Mutating an antibody Fv against a HicB-like antitoxin

Target sequence: MRYPVFVFMTKSGTYDGYFVDAIGCFFAGDTFDEALRDAELSFKQYMEVLAEDGGHTPAPSDEAACIDDPRLAQDNGVLAFVEIVHQA

Starting Fv: VH: EVQLVQSGGGLVQPGRSLRLSCTASGFDFSDFRMSWVRQAPGKGLEWVGFINPMRYSSTTEYAASVKGRFTISRDDSKSIAYLQMNSLKTEDTAVYYCTRSFFPIRYWGQGTLVTVSS VL: DVVMTQSPLSLPVTPGEPASISCRSSQSHLYGDGLASKDWYLQKPGQSPQLLIYLLSTRASGVPDRFSGSGSGTDFTLKISRVEAEDVGVYYCMQHMGPSPQTFGPGTKVDIK

The target was a HicB-like antitoxin domain-containing protein from Enterobacterales. Numbering runs sequentially along each chain rather than by an antibody scheme. Binder residues are marked VH or VL, and unmarked residues belong to the target. All structures and binding effects here were computed, not measured in a laboratory.

The site combined a helical face with neighbouring strands and loops. The helix offered Tyr46 and Val49 for packing, with polar Ser42 and Gln45 and acidic Asp38, Glu52 and Asp53 around them. Tyr18 and Phe26 lay on strands, and Ile23 and Gly24 in a loop. Each trial was built on the reference, the best design so far, which began as the starting Fv.

Trial 1 combined VH R55P, VL Y54F and VL L55K. VH Arg55 had a salt bridge to Asp38 and hydrogen bonds to Ser42 and Gln45, VL Tyr54 hydrogen-bonded to Asp53, and VL Leu55 rested on Ile23. Predicted binding stayed about level. Those contacts faded, but the pose shifted, giving the proline a backbone hydrogen bond with Arg37 and VH Asp31 a salt bridge to Lys44, which may have compensated.

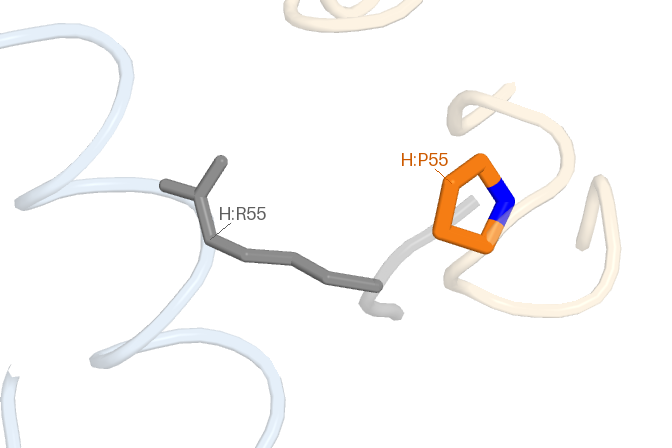
VH R55P, with no target residue near enough to draw; close-ups show old side chains gray, new ones orange and target residues blue. Here and below, any dashes link polar atoms that lie close in one sampled model; the discussion ignores those that don't recur across predictions.

Trial 2 made VL A36I, where the alanine grazed Ile23. The change was predicted to be neutral. Isoleucine found no lasting partner, so its extra bulk apparently went unused.

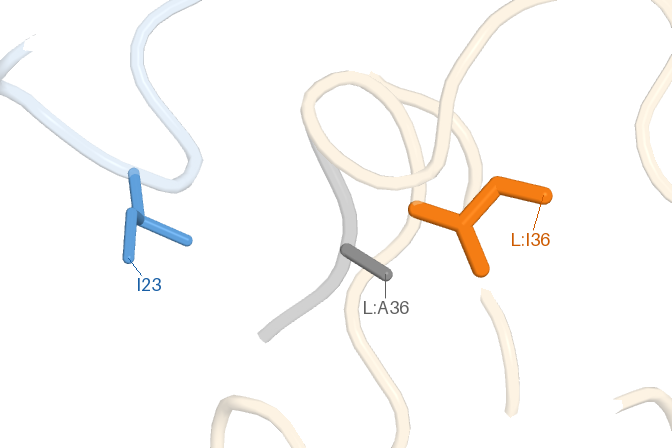
VL A36I beside Ile23.

Trial 3 combined VH F27R, VH F102L and VL Y54M. VH Phe27 had no steady contact, VH Phe102 lay against Gln45, Tyr46 and Val49, and VL Tyr54 held Asp53. Against the reference, this was predicted to be a far poorer binder. No reliable pose emerged. Leucine may cover the helix less well than a flat ring, but the other mutations could also have been responsible.

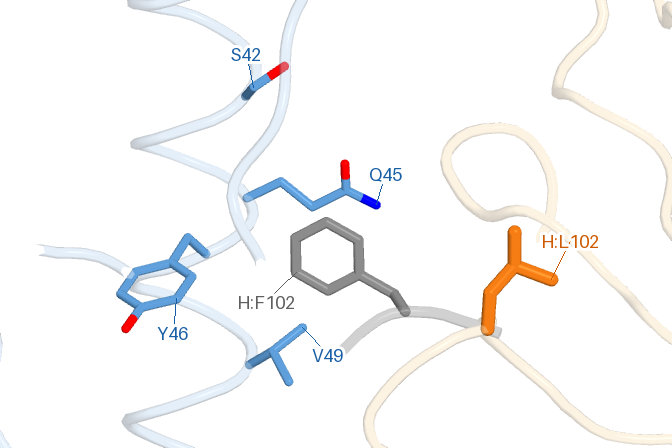
VH F102L laid onto the earlier pose, with Ser42, Gln45, Tyr46 and Val49.

Trial 4 made VL G32L, at a CDR-L1 glycine with no steady contact. Predicted binding moved in neither direction. The leucine did not engage the target either.

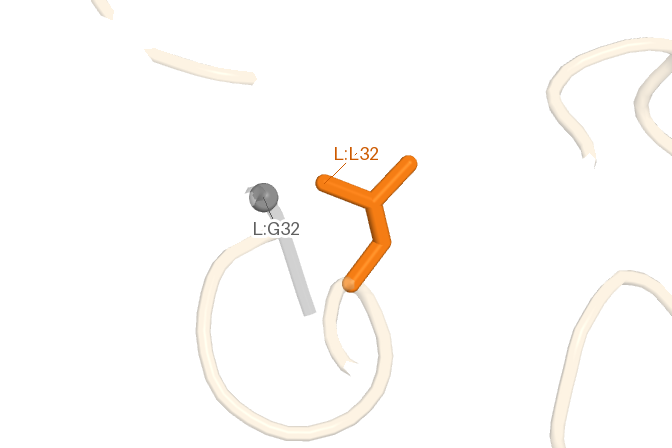
VL G32L, with no target residue near enough to draw.

Trial 5 combined VH R55K, Y56R and F103D. VH Arg55 and Tyr56 both held Asp38, the tyrosine also touching Phe26, while VH Phe103 packed against Gly24 and Tyr46. The modelled association was far weaker, and the binder could not be placed with confidence. Burying aspartate in a nonpolar patch is usually costly, making VH F103D a plausible but unproven cause.

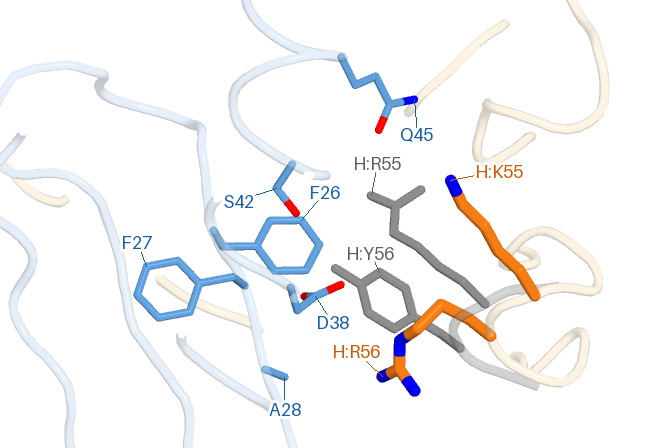
VH R55K and Y56R laid onto the earlier pose, near Phe26, Asp38, Ser42 and Gln45.

Trial 6 combined VH F27R, VL H29Y and VL S37Y, all at positions without steady target contacts. Predicted binding dropped, and the pose became uncertain. Lost contacts cannot explain this, but the original residues may have supported the shapes of their loops.

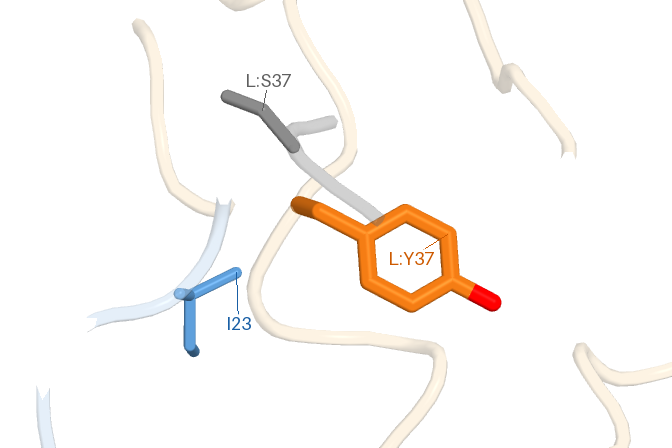
VL S37Y laid onto the earlier pose, near Ile23.

Trial 7 combined VH F27I, VL Y31L and VL Y54G. VH Phe27 lacked a target partner, VL Tyr31 touched Phe8, Tyr18 and Asp75 and hydrogen-bonded to Asp16, and VL Tyr54 held Asp53. The change was predicted to hurt binding greatly, leaving no dependable pose. Two contacting rings were gone, and VH Phe27 may have braced CDR-H1.

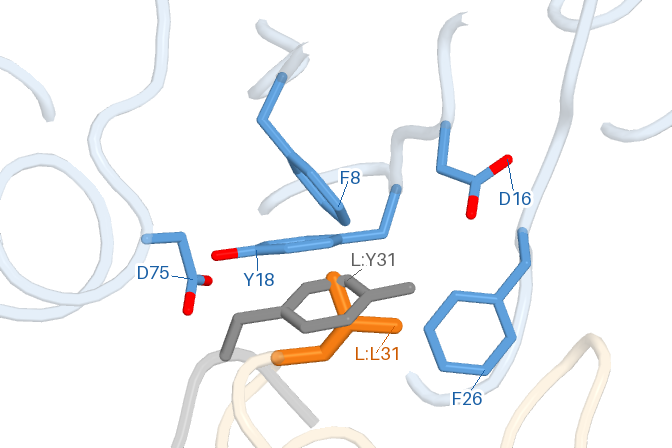
VL Y31L with Phe8, Asp16, Tyr18, Phe26 and Asp75.

Trial 8 made VH R100S, replacing an arginine salt-bridged to Glu52. The result was predicted to be a poorer binder than the reference. Serine made no steady contact, and hydrogen bonds from VH Asp31 and Arg55 to Gln45 also disappeared. The long, positive side chain probably helped seat the binder on the acidic helix.

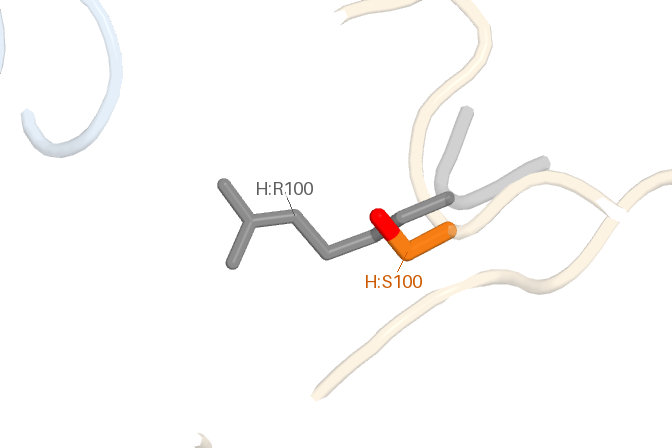
VH R100S, with no target residue near enough to draw.

Trial 9 combined VH F102Y, VL L35I and VL G98Q. VH Phe102 covered Gln45, Tyr46 and Val49, VL Leu35 touched Tyr18 and Phe26, and VL Gly98 brushed Phe26. Predicted binding moved upward, and this became the reference. Tyrosine kept the helix contacts, isoleucine kept only Tyr18, and glutamine packed against Phe26. The contacts did not reveal which mutation mattered.

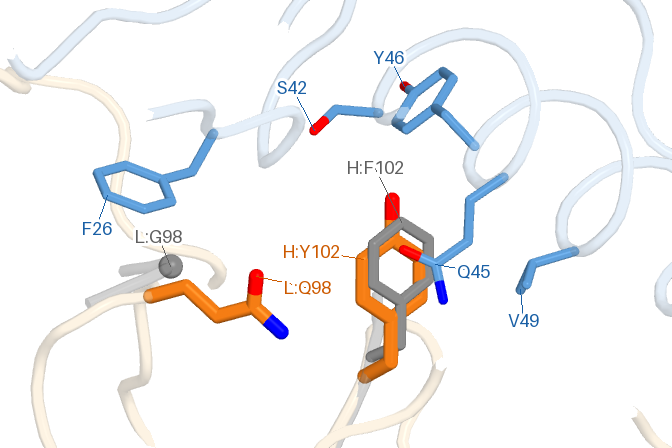
VH F102Y and VL G98Q with Phe26, Ser42, Gln45, Tyr46 and Val49.

Trial 10 made VH P104L, where the CDR-H3 proline rested on Val49. The modelled association was stronger, and the mutation was carried forward. Leucine reached Asp53, VH Tyr102 gained a hydrogen bond to the Ser42 backbone, and VH Phe103 packed against Gly24. A longer nonpolar side chain on a freer backbone probably let the loop settle better.

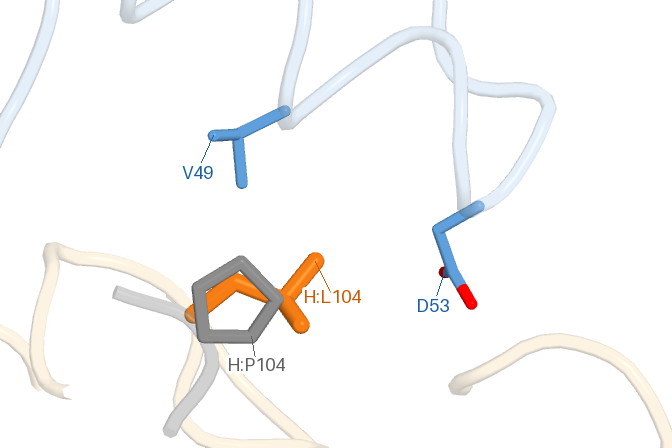
VH P104L with Val49 and Asp53.

Trial 11 combined VH L104F, VL Y31N and VL G34K. VH Leu104 touched Asp53, VL Tyr31 touched Phe8 and Asp75, and VL Gly34 grazed Arg71. Predicted binding fell. Phenylalanine met Val49 instead, and neither new VL residue held a contact. Losing the tyrosine ring or bringing lysine near Arg71 could have contributed.

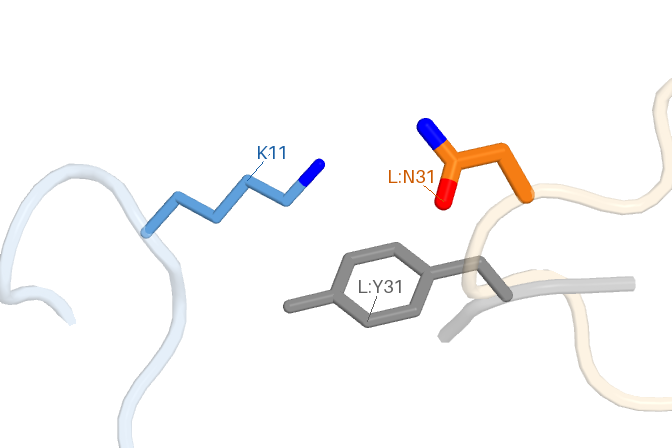
VL Y31N with Lys11.

Trial 12 made VL Q98G, reverting the glutamine that lay against Phe26. The change was predicted to be neutral, so the reference kept glutamine. Glycine only skimmed Phe26, while VH Leu104 picked up Val49. The glutamine's packing therefore seemed dispensable in this background.

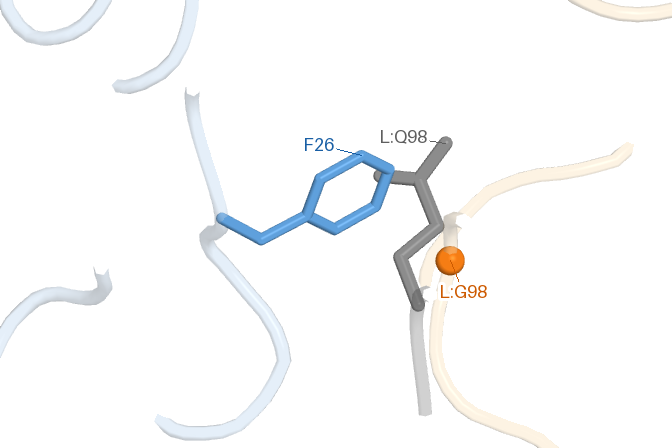
VL Q98G beside Phe26.

Trial 13 combined VH F32I, VL G34L and VL Q98I. VH Phe32 spanned Gln45 and Val49, VL Gly34 grazed Arg71, and VL Gln98 touched Phe26. This was predicted to leave a poorer binder. VH Ile32 reached only Gln45, VL Leu34 brushed Ile23 and Arg71, and VL Ile98 kept Phe26. Reduced coverage of Val49 was one possible cause.

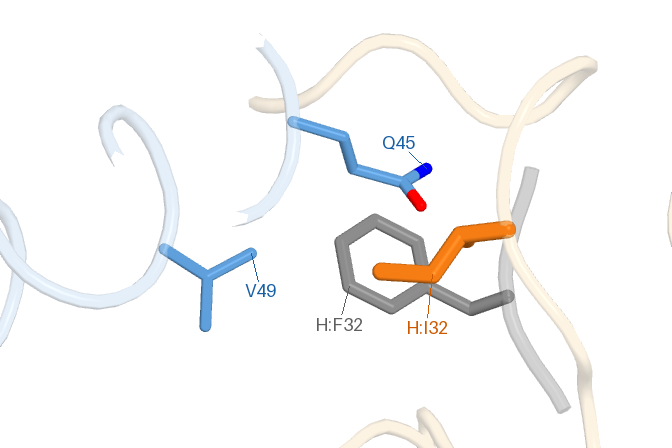
VH F32I with Gln45 and Val49.

Trial 14 combined VH R55G, VH L104G and VL A60R. VH Arg55 held Asp38, Ser42 and Gln45, VH Leu104 touched Asp53, and VL Ala60 barely reached it. The predicted direction was downward. None of the replacements kept a contact, and a shifted pose brought VH Asp28 and Asp31 near Glu48. Lost packing and repulsion between acids may both have contributed.

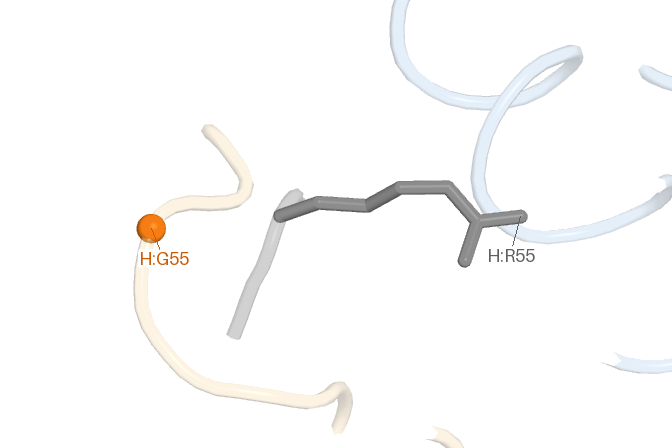
VH R55G, with no target residue near enough to draw.

Trial 15 combined VH F32G, VL A36P and VL Q98K. The old residues touched Gln45 and Val49, Ile23 (lightly), and Phe26, respectively. The modelled association was far weaker. The VL contacts persisted, but glycine scarcely reached Gln45, and VH Arg100 lost Glu52 to VH Arg106. As in trial 13, the result suggested that VH position 32 needed its ring, without isolating it.

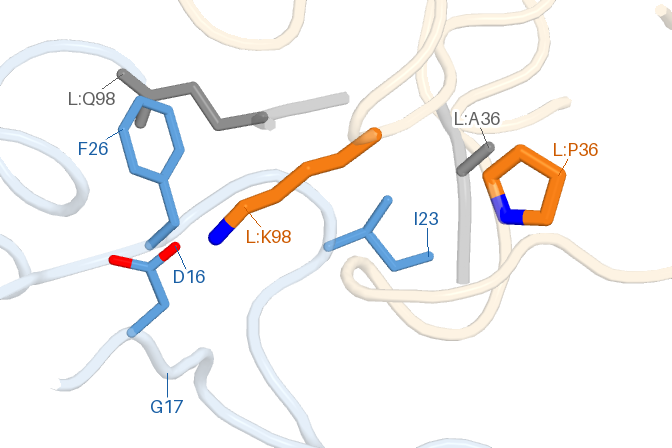
VL Q98K and A36P with Asp16, Gly17, Ile23 and Phe26.

Trial 16 combined VH D31L, VH R55P and VL G32L. VH Asp31 had a backbone hydrogen bond to Gln45, VH Arg55 held Asp38, Ser42 and Gln45, and VL Gly32 had no partner. Predicted binding dropped sharply. In a shifted pose the new residues packed against Lys44, Leu41 and Phe26, respectively, while CDR-H3 lost contacts with Val49, Leu50 and Asp53. The gains at the edges apparently could not replace that central packing.

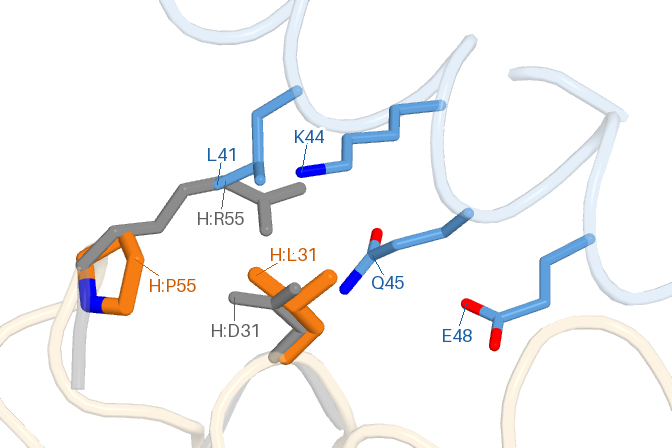
VH D31L and R55P with Leu41, Lys44, Gln45 and Glu48.

Trial 17 made VL M97Q, at a methionine without steady contact. The change was predicted to be neutral. Glutamine likewise found no partner, suggesting a tolerant position.

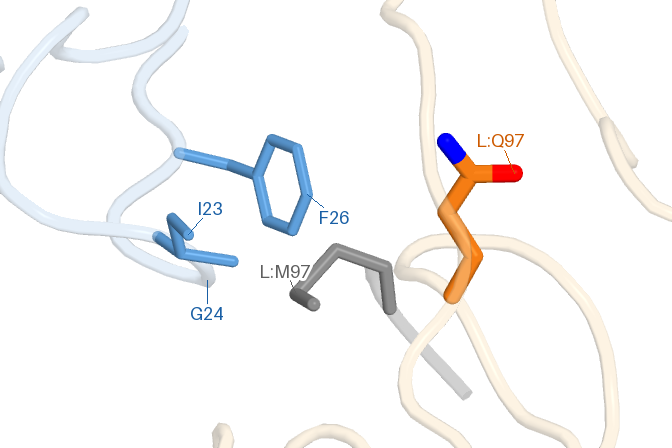
VL M97Q near Ile23, Gly24 and Phe26.

Trial 18 combined VH D31G, VH Y102F and VL G32L. VH Asp31 bonded to Gln45 through its backbone, VH Tyr102 covered Gln45, Tyr46 and Val49 and hydrogen-bonded to the Ser42 backbone, and VL Gly32 had no partner. This was predicted to be a better binder and became the reference. Glycine kept the backbone bond, phenylalanine kept the packing without the hydrogen bond, VL Leu32 stayed unengaged, and VH Leu104 gained Val49. Removing an acid beside an acidic helix may have helped, though it was not tested alone.

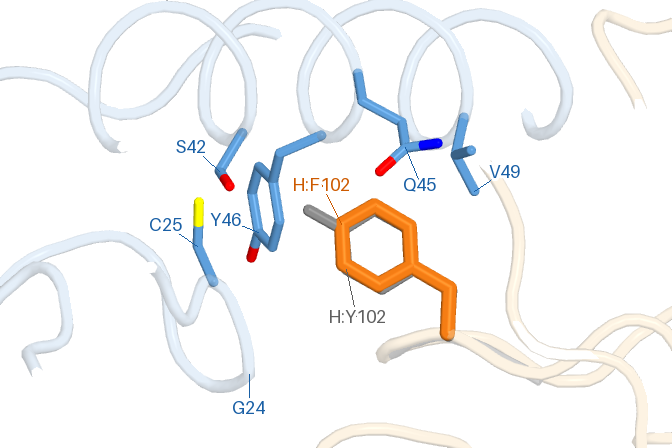
VH Y102F with Gly24, Ser42, Gln45, Tyr46 and Val49.

That design was the best overall, with a confidently modelled interface and far better predicted binding than the start. It carried VH D31G and P104L, and VL G32L, L35I and G98Q.

Final Fv: VH: EVQLVQSGGGLVQPGRSLRLSCTASGFDFSGFRMSWVRQAPGKGLEWVGFINPMRYSSTTEYAASVKGRFTISRDDSKSIAYLQMNSLKTEDTAVYYCTRSFFLIRYWGQGTLVTVSS VL: DVVMTQSPLSLPVTPGEPASISCRSSQSHLYLDGIASKDWYLQKPGQSPQLLIYLLSTRASGVPDRFSGSGSGTDFTLKISRVEAEDVGVYYCMQHMQPSPQTFGPGTKVDIK

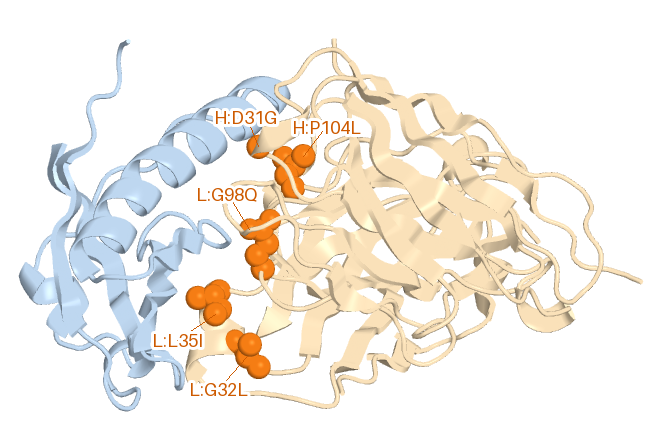
The final complex, with the target pale blue, the binder pale orange and side chains that differ from the start as orange spheres.

The predictions favor nonpolar cover over Gln45, Tyr46, Val49 and Leu50, supplied by rings at VH 32, 102 and 103 and leucine at VH 104. Either phenylalanine or tyrosine served at VH 102. They also favor positive or hydrogen-bonding partners for the surrounding acids. VH Arg100 at Glu52 had the clearest support, while VH Arg55 and Tyr56 met Asp38, and VH Arg106 and VL Tyr54 met Asp53. VH 31 needed only its backbone to reach Gln45, and VL Ile35 and Leu55 supplied aliphatic packing against Tyr18, Phe26 and Ile23.

The predictions argue against shortening VH Arg100 to serine. Less firmly, since these mutations came in groups, they argue against removing the central rings, putting charge at VH 103, or replacing VH Phe27 or VL Tyr31. Extra bulk that failed to reach the target brought no predicted gain on its own.